The starting design is a nanobody that sits across a helix, a strand and nearby loops of a toxin from Nitrobacteraceae. All structures and outcomes here are model predictions rather than experimental findings.

Target: MANRFRKTPQADLDLDSIWEFIASDSVPAAEKQIGRFGEIFEMLMENPLAGRERRELRADLRSFSVGNYIIFYVPLPDGVEIIRIMHGRQDIGSDDMQ

Starting design: EVQLVESGGGLVQPGGSLRLSCAASGFTGSINLMGWFRQAPGQEREFVALIWGSGGDTDYSDSAKGRFTISRDNAKNTVYLQMNSLKPEDTGVYFCAALSREYIGGGYRFRLYWGQGTQVTVSS

Modelled complex:
């Protein structure tokens, strides 16, 4: 079975919001950033333990930083599930990781 | 066969510098990103720095920003990590990683490869 990743509905909305924010200044920059999230998702599904543990926010949660953004995810037996993608300056709490 | 070979680790005093190298060979596809991770005894492997295959942009962990510089020689498929202002908490095994896009079984898939690691010890 090949490894895979899934995104929660909120993670999809996060990606849309990030794209819109960056695209207000530069559509090419927005496209580039979204592509880089995708490459990190690919890396994480091949090595689910690459990110650091974030047990203070949620059991089994891990995070990986890309630029000013933080990818929150949970390892699965066959990959990862992307929970949230948030800017590092946001107020991040346990309620965000549902 | 694909190989990532790290070198340049060693024992250094606090405030000192080291330059790590990672030579990649045997890749048949494009290398989309390369990076460095580190692991101290009893700890999980943590991200240090990465460099993107196209454009040469970089990203760093908070602990590495301002002290470490990742760079890449595309002609040699070699990535470097210049570590300055080293602190005892930088001690650990440093692993090179590479994400490659490969054609396997009628489709493209990403593969993540790791080197063997090189020891960095920062101590007076």
């Amino acid at each position: 079975m090949a490894n895979r990743f899934r995104k929660t509905p909120q993670a999809d909305l996060d990606l849309d919001s990030i794209w819109e924010f960056i695209a207000s200044d530069s559509v090419p920059a927005a496209e580039k950033q979204i592509g880089r999230f995708g490459e990190i998702f690919e890396m994480l599904m091949e090595n689910p333990l690459a990110g650091r543990e974030r047990r203070e926010l949620r059991a089994d949660l891990r995070s990986f930083s890309v630029g000013n953004y933080i990818i929150f995810y949970v390892p699965l037996p066959d990959g990862v599930e992307i929970i949230r993608i948030m800017h590092g300056r946001q107020d991040i709490g346990s309620d965000d990781m549902q | 066969e694909v190989q990532l070979v790290e070198s340049g680790g060693g024992l250094v005093q606090p405030g000192g510098s080291l330059r790590l190298s990672c030579a990649a060979s045997g890749f048949t596809g494009s290398i989309n990103l390369m990076g460095w991770f580190r692991q101290a005894p009893g700890q999980e492997r943590e991200f240090v720095a990465l460099i993107w295959g196209s454009g040469g942009d970089t990203d760093y962990s908070d602990s590495a920003k301002g002290r470490f510089t990742i760079s890449r020689d595309n002609a040699k498929n070699t990535v470097y990590l210049q570590m300055n202002s080293l602190k005892p908490e930088d001690t650990g095994v440093y692993f090179c990683a590479a994400l490659s896009r490969e054609y396997i079984g009628g489709g493209y898939r990403f593969r993540l490869y790791w080197g063997q690691g090189t020891q960095v010890t920062v101590s007076s």

Numbering is sequential along each chain, not by an antibody scheme, and residues are the binder's unless marked as the target's. In CDR2, W52 lies against target R36, E39, I40 and V66, while L50 joins framework F47 at target F64. N32 in CDR1 and L99, F110 and L112 in CDR3 follow the target's acidic stripe of E39, E42 and E46. Framework F37, E44 and W114 meet target M43, R62 and N47, respectively. This is the first working design.

## Design 1

What does N32A/D59H/L99M do, given that N32 hydrogen-bonds to target E39, D59 bonds to the backbone of target G67, and L99 touches target E39 and E42?

It is computed to be strongly unfavorable and is dropped. No reliable pose emerges. Lost hydrogen bonds may contribute, but the edits cannot be separated.

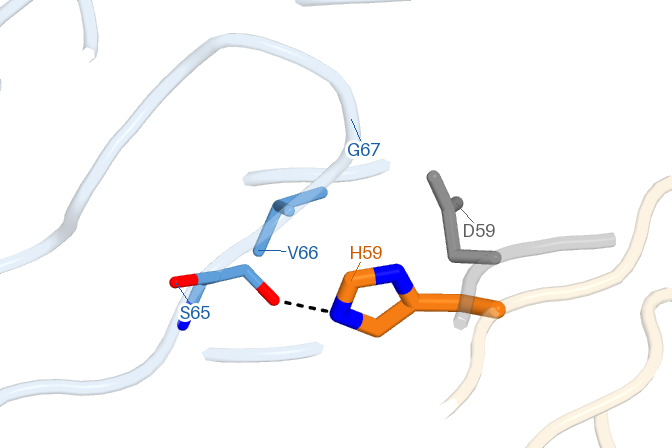
D59H near target S65, V66 and G67, with the old side chain gray, the new one orange and target residues blue. The close-ups each come from a single predicted structure, whose polar contacts are dashed; the description keeps to bonds found in a majority of the models.

## Design 2

L50 touches target F64, D57 forms a salt bridge with target R36, and L112 rests against target E46. How does L50V/D57N/L112E fare?

Computed to be highly unfavorable, it is set aside. Its placement is uncertain, though E112 could repel target E46, and N57 cannot keep the salt bridge.

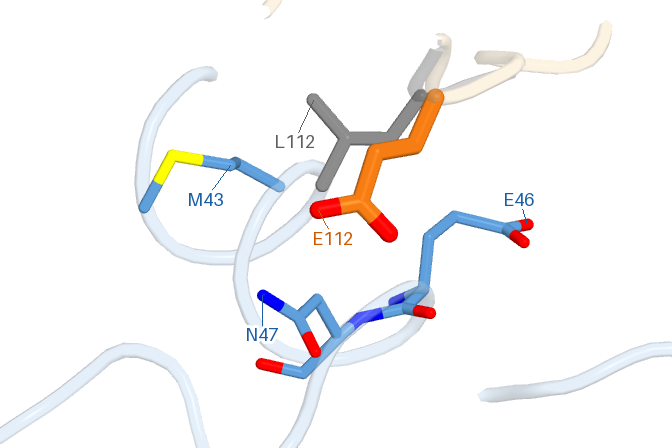
L112E overlaid on the earlier pose, near target M43, E46 and N47.

## Design 3

What follows from D59S/L99H/R109N, where D59 bonds to target G67, L99 meets target E39 and E42, and R109 in CDR3 has no lasting partner?

The combination is computed to be very unfavorable and is discarded. Without a dependable pose, contacts cannot explain why.

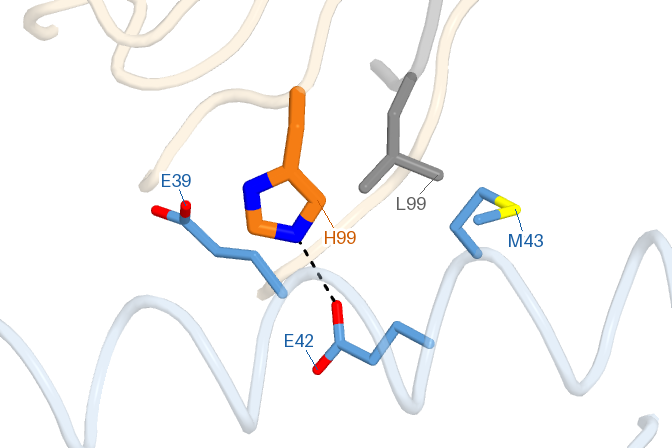
L99H beside target E39, E42 and M43.

## Design 4

L50, D57 and F110 contact target F64, R36 and E42, respectively. What if all become tyrosine, in L50Y/D57Y/F110Y?

This is computed to be strongly unfavorable, so the working design stays. The model cannot place it confidently. Crowding in CDR2 and the lost charge are possible causes.

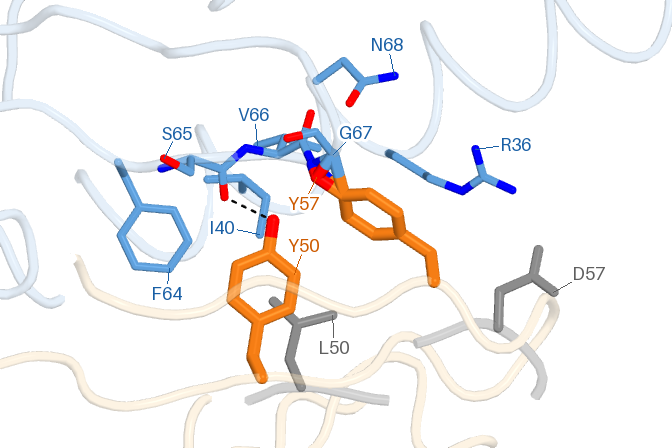
L50Y/D57Y near target R36, I40, F64 and V66.

## Design 5

How does W52N alone fare, replacing the ring that spans target R36, E39, I40 and V66?

The edit is computed to be sharply unfavorable, and W52 stays. No trustworthy pose remains, which suggests that a small polar amide cannot replace tryptophan's broad surface between helix and strand.

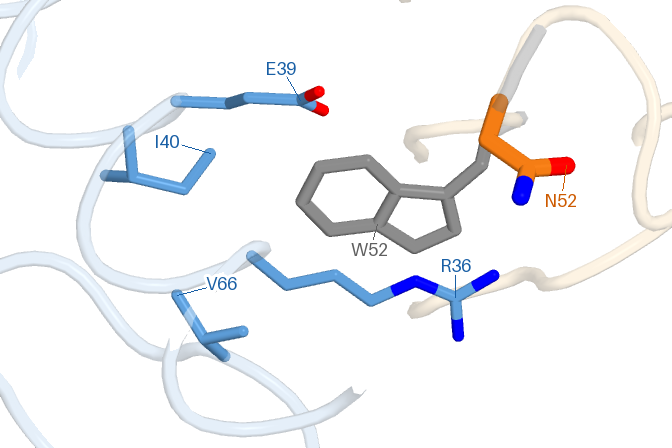
W52N overlaid on the earlier pose, near target R36, E39, I40 and V66.

## Design 6

What about W52T/S54E/R109W, which changes that same ring, a CDR2 serine grazing target R36, and the unengaged R109?

It too is computed to be very unfavorable and is dropped, with no settled pose. Given design 5, losing tryptophan could be enough to explain this.

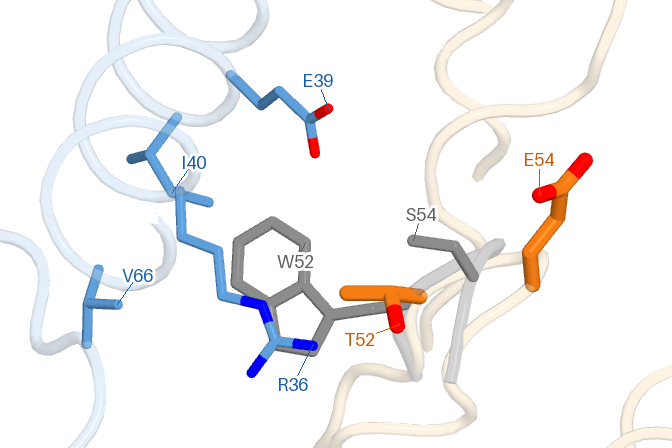
W52T/S54E overlaid on the earlier pose, near target R36, E39, I40 and V66.

## Design 7

N32 touches and hydrogen-bonds to target E39. What does N32K do?

Lysine is computed to be strongly favorable and enters the working design. It lies against target E39 without the hydrogen bond, and D59 gains contact with target V66. Positive charge probably suits the acidic stripe, although K32 shows no salt bridge here.

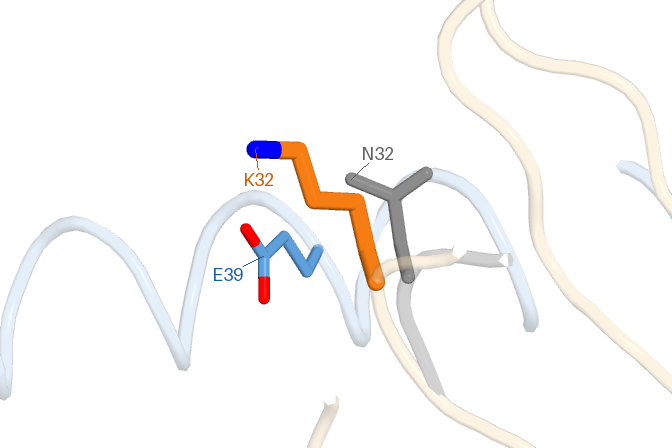
N32K beside target E39.

## Design 8

D59 now touches target V66 and bonds to target G67, while R109 brushes target M1. How does D59V/R109V compare?

The pair is computed to be roughly neutral and is not kept. V59 meets target F64, F37 and F47 gain contacts, and W52 trades packing for a hydrogen bond at target E39. Salt bridges from E44 to target R62 and from D57 to the target's own K32 disappear, perhaps offsetting the gains.

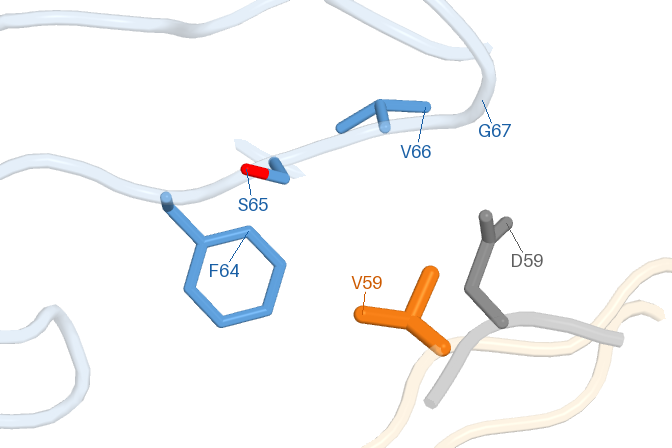
D59V near target F64, S65, V66 and G67.

## Design 9

What happens with K32V/Y108N, when the binder's K32 rests on target E39 and Y108 in CDR3 has no steady partner?

The result is computed to be highly unfavorable, and neither edit is kept. V32 still touches target E39, but L99 leaves target E42. Losing the positive charge is a plausible cause, though Y108N may also matter.

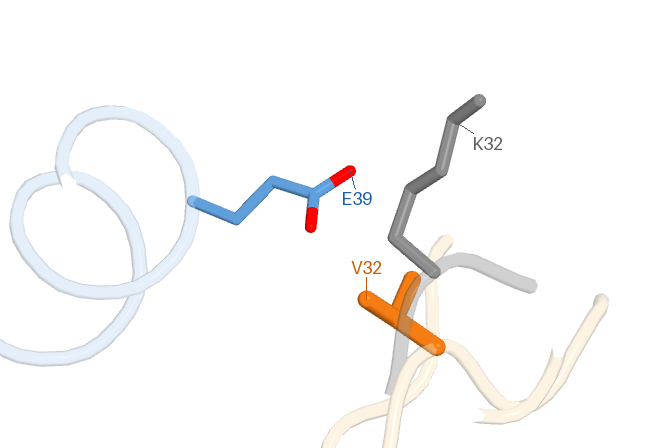
K32V beside target E39.

## Design 10

L33 in CDR1 skims target I40, S54 grazes target R36, and F110 covers target E39 and E42. What does L33F/S54E/F110Y bring?

Computed to be strongly favorable, it becomes the working design. F33 reaches target M43, E54 makes a backbone hydrogen bond with target R36, and Y110 adds a hydrogen bond to target E39. K32 forms a salt bridge with target E39, and F47 pairs backbones with target A50, while W52 leaves target V66 and L99 leaves target E42.

Fuller packing and added polar bonds probably help, but no single edit can be credited. S54E and F110Y both appeared in discarded designs, so a combination can hide an acceptable edit.

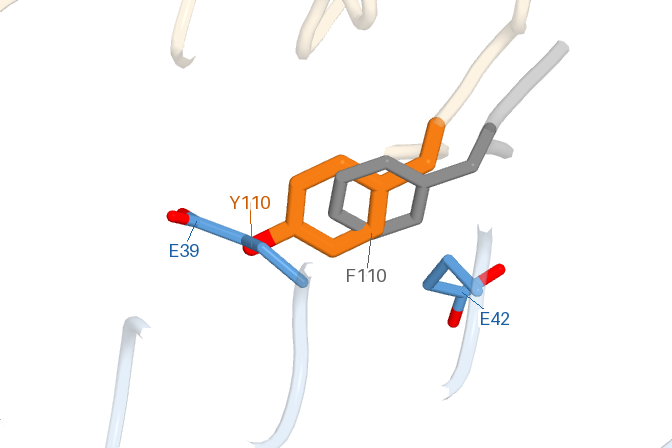
F110Y beside target E39 and E42.

## Design 11

Does S30T matter, at a CDR1 position with no lasting target contact?

It is computed to be about neutral, and S30 stays. Threonine also finds no partner, which likely explains the indifference.

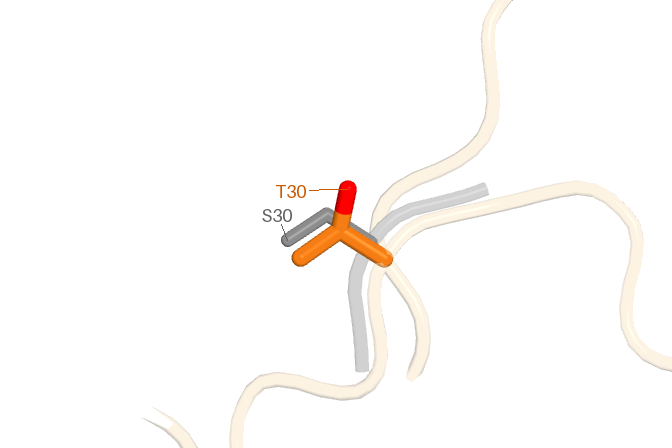
S30T, with no target residue close enough to draw.

## Design 12

Neither G53 in CDR2 nor R109 steadily touches the target. What comes of G53I/R109E?

The pair is computed to be favorable and joins the working design. Neither new residue engages the target, but framework D62 gains contact with target R52, and K32 loses its salt bridge to target E39. These contacts do not clearly explain the gain.

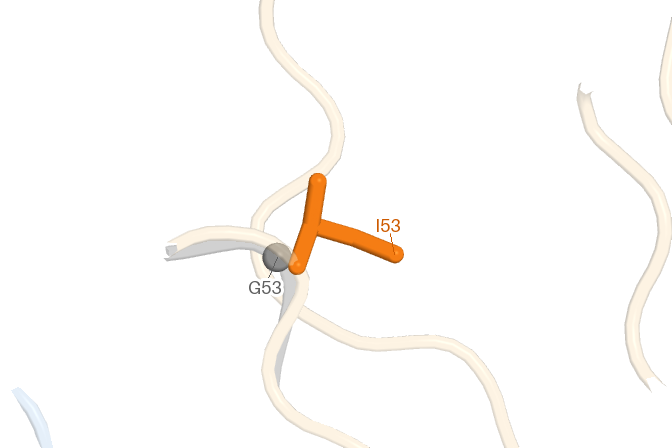
G53I, with no target residue close enough to draw.

## Design 13

How does W52Y/L112F fare, with W52 on target R36, E39 and I40, and L112 on target M43 and E46?

It is computed to be unfavorable and is dropped. F112 keeps the same partners, but Y52 loses target E39, and Y110 loses its hydrogen bond there. Those losses may outweigh packing gained elsewhere.

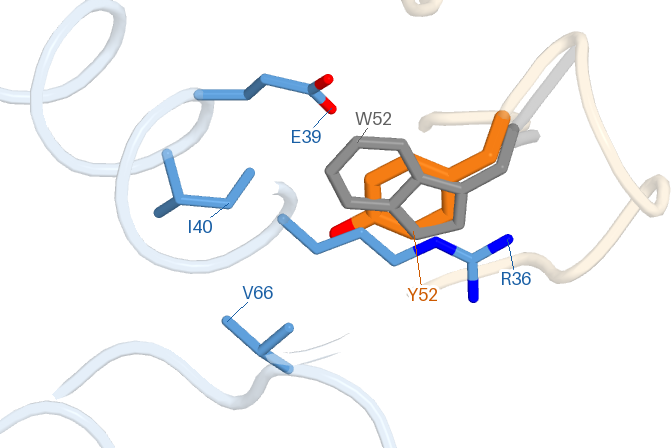
W52Y near target R36, E39, I40 and V66.

## Design 14

D57 forms salt bridges with target K32 and R36, while Y110 bonds to target E39 and touches target E42. What does D57N/Y110R do?

The exchange is computed to be unfavorable and is not adopted. R110 gains a salt bridge to target E39 and a bond to the backbone of target G35, but N57 only hydrogen-bonds to target R36. Neutralizing position 57 may cost more than arginine returns.

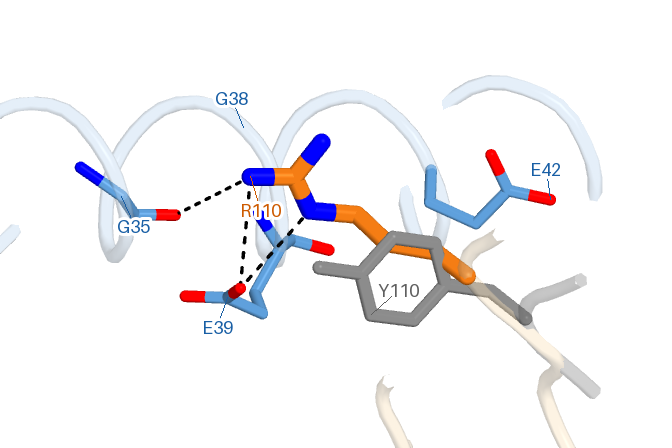
Y110R near target G35, G38, E39 and E42.

## Design 15

What if W52Y/D57Q replaces both the ring on target R36, E39 and I40 and the charge paired with target K32 and R36?

Computed to be unfavorable, it leaves the working design unchanged. Both new residues contact only target R36, and Y110 loses its bond to target E39. Reduced coverage and lost salt bridges are likely reasons.

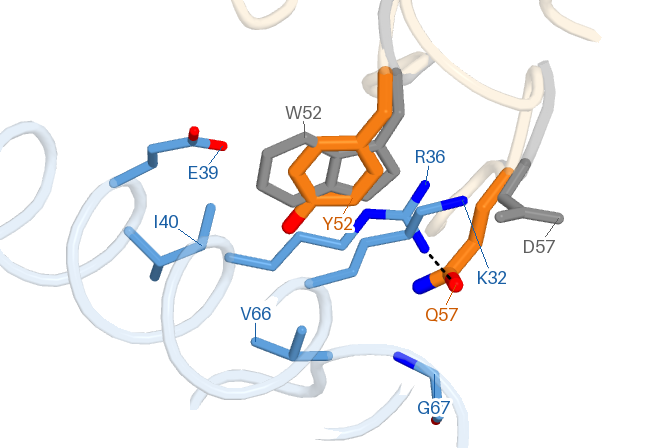
W52Y/D57Q near target K32, R36, E39 and I40.

## Design 16

E54 has a backbone hydrogen bond with target R36, and Y110 engages target E39 and E42. How does E54Y/Y110S compare?

This pair is computed to be unfavorable and is set aside. Y54 preserves the backbone bond, whereas S110 touches only target E42, suggesting that serine is too short to reach target E39.

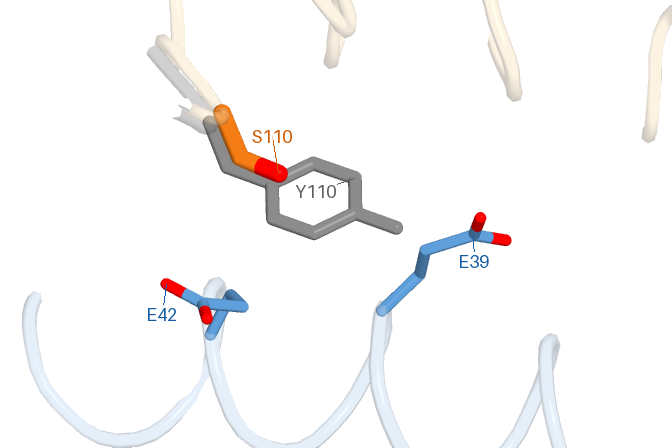
Y110S beside target E39 and E42.

## Design 17

What follows from F33R/L112F, where F33 covers target I40 and M43, and L112 meets target M43 and E46?

The design is computed to be strongly unfavorable and is discarded, with no reliable pose. Since design 13 kept its pose with L112F, a charge on the hydrophobic patch is the likelier cause.

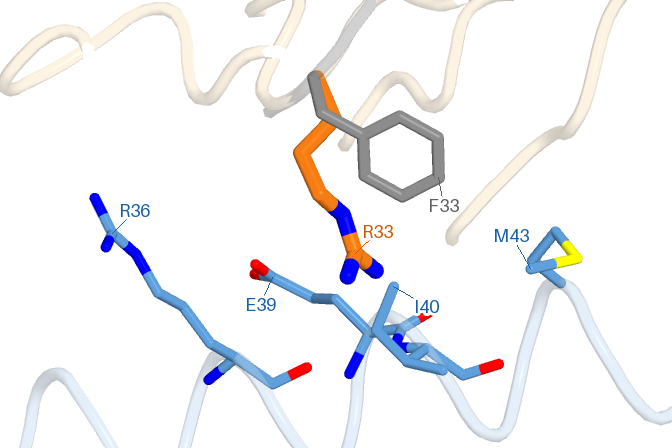
F33R overlaid on the earlier pose, near target R36, E39, I40 and M43.

## Design 18

R101 in CDR3 has no steady target partner. What does R101L change?

It is computed to be essentially neutral and is not kept. Leucine is also unengaged, probably leaving the interface much as it was.

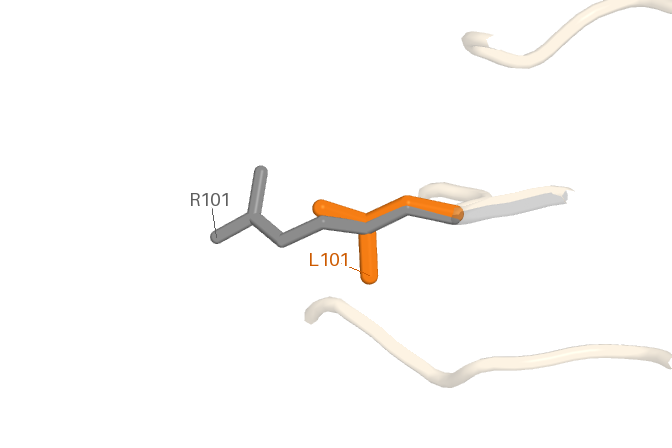
R101L, with no target residue close enough to draw.

## The resulting binder

The best overall is design 12, carrying N32K/L33F/G53I/S54E/R109E/F110Y. It is computed to be far more favorable than the start, with a confidently modelled interface.

Final design: EVQLVESGGGLVQPGGSLRLSCAASGFTGSIKFMGWFRQAPGQEREFVALIWIEGGDTDYSDSAKGRFTISRDNAKNTVYLQMNSLKPEDTGVYFCAALSREYIGGGYEYRLYWGQGTQVTVSS

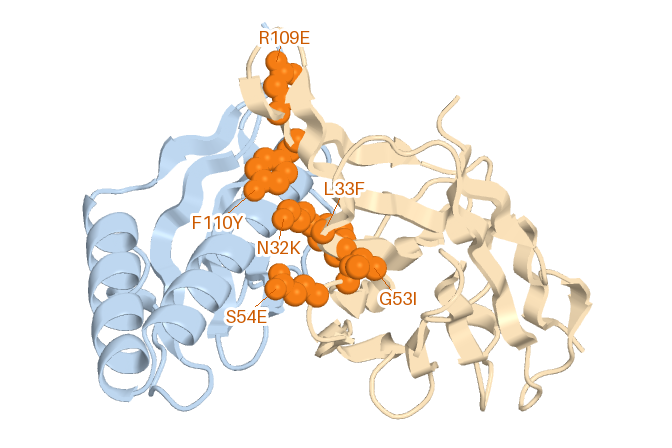
The final complex, with the target pale blue, the binder pale orange and side chains that differ from the start as orange spheres.

The predictions favor aromatic cover of the target's helix: tryptophan at 52 over target R36, E39 and I40, and phenylalanine at 33 over target I40 and M43. They favor complementary charges, with lysine at 32 near target E39 and aspartate at 57 facing target K32 and R36, plus a tyrosine at 110 that both packs and hydrogen-bonds. Of these positions, only 32 and 52 are tested by single edits.

Leucines at 50, 99 and 112 and framework F37, E44, F47, D62 and W114 extend the surface, as does D59, which appears more replaceable. Positions 30 and 101 tolerate the edits tried. The predictions argue against shrinking 52 or 110, neutralizing 32 or 57, putting charge at 33 and, more tentatively, placing an acid at 112 beside target E46.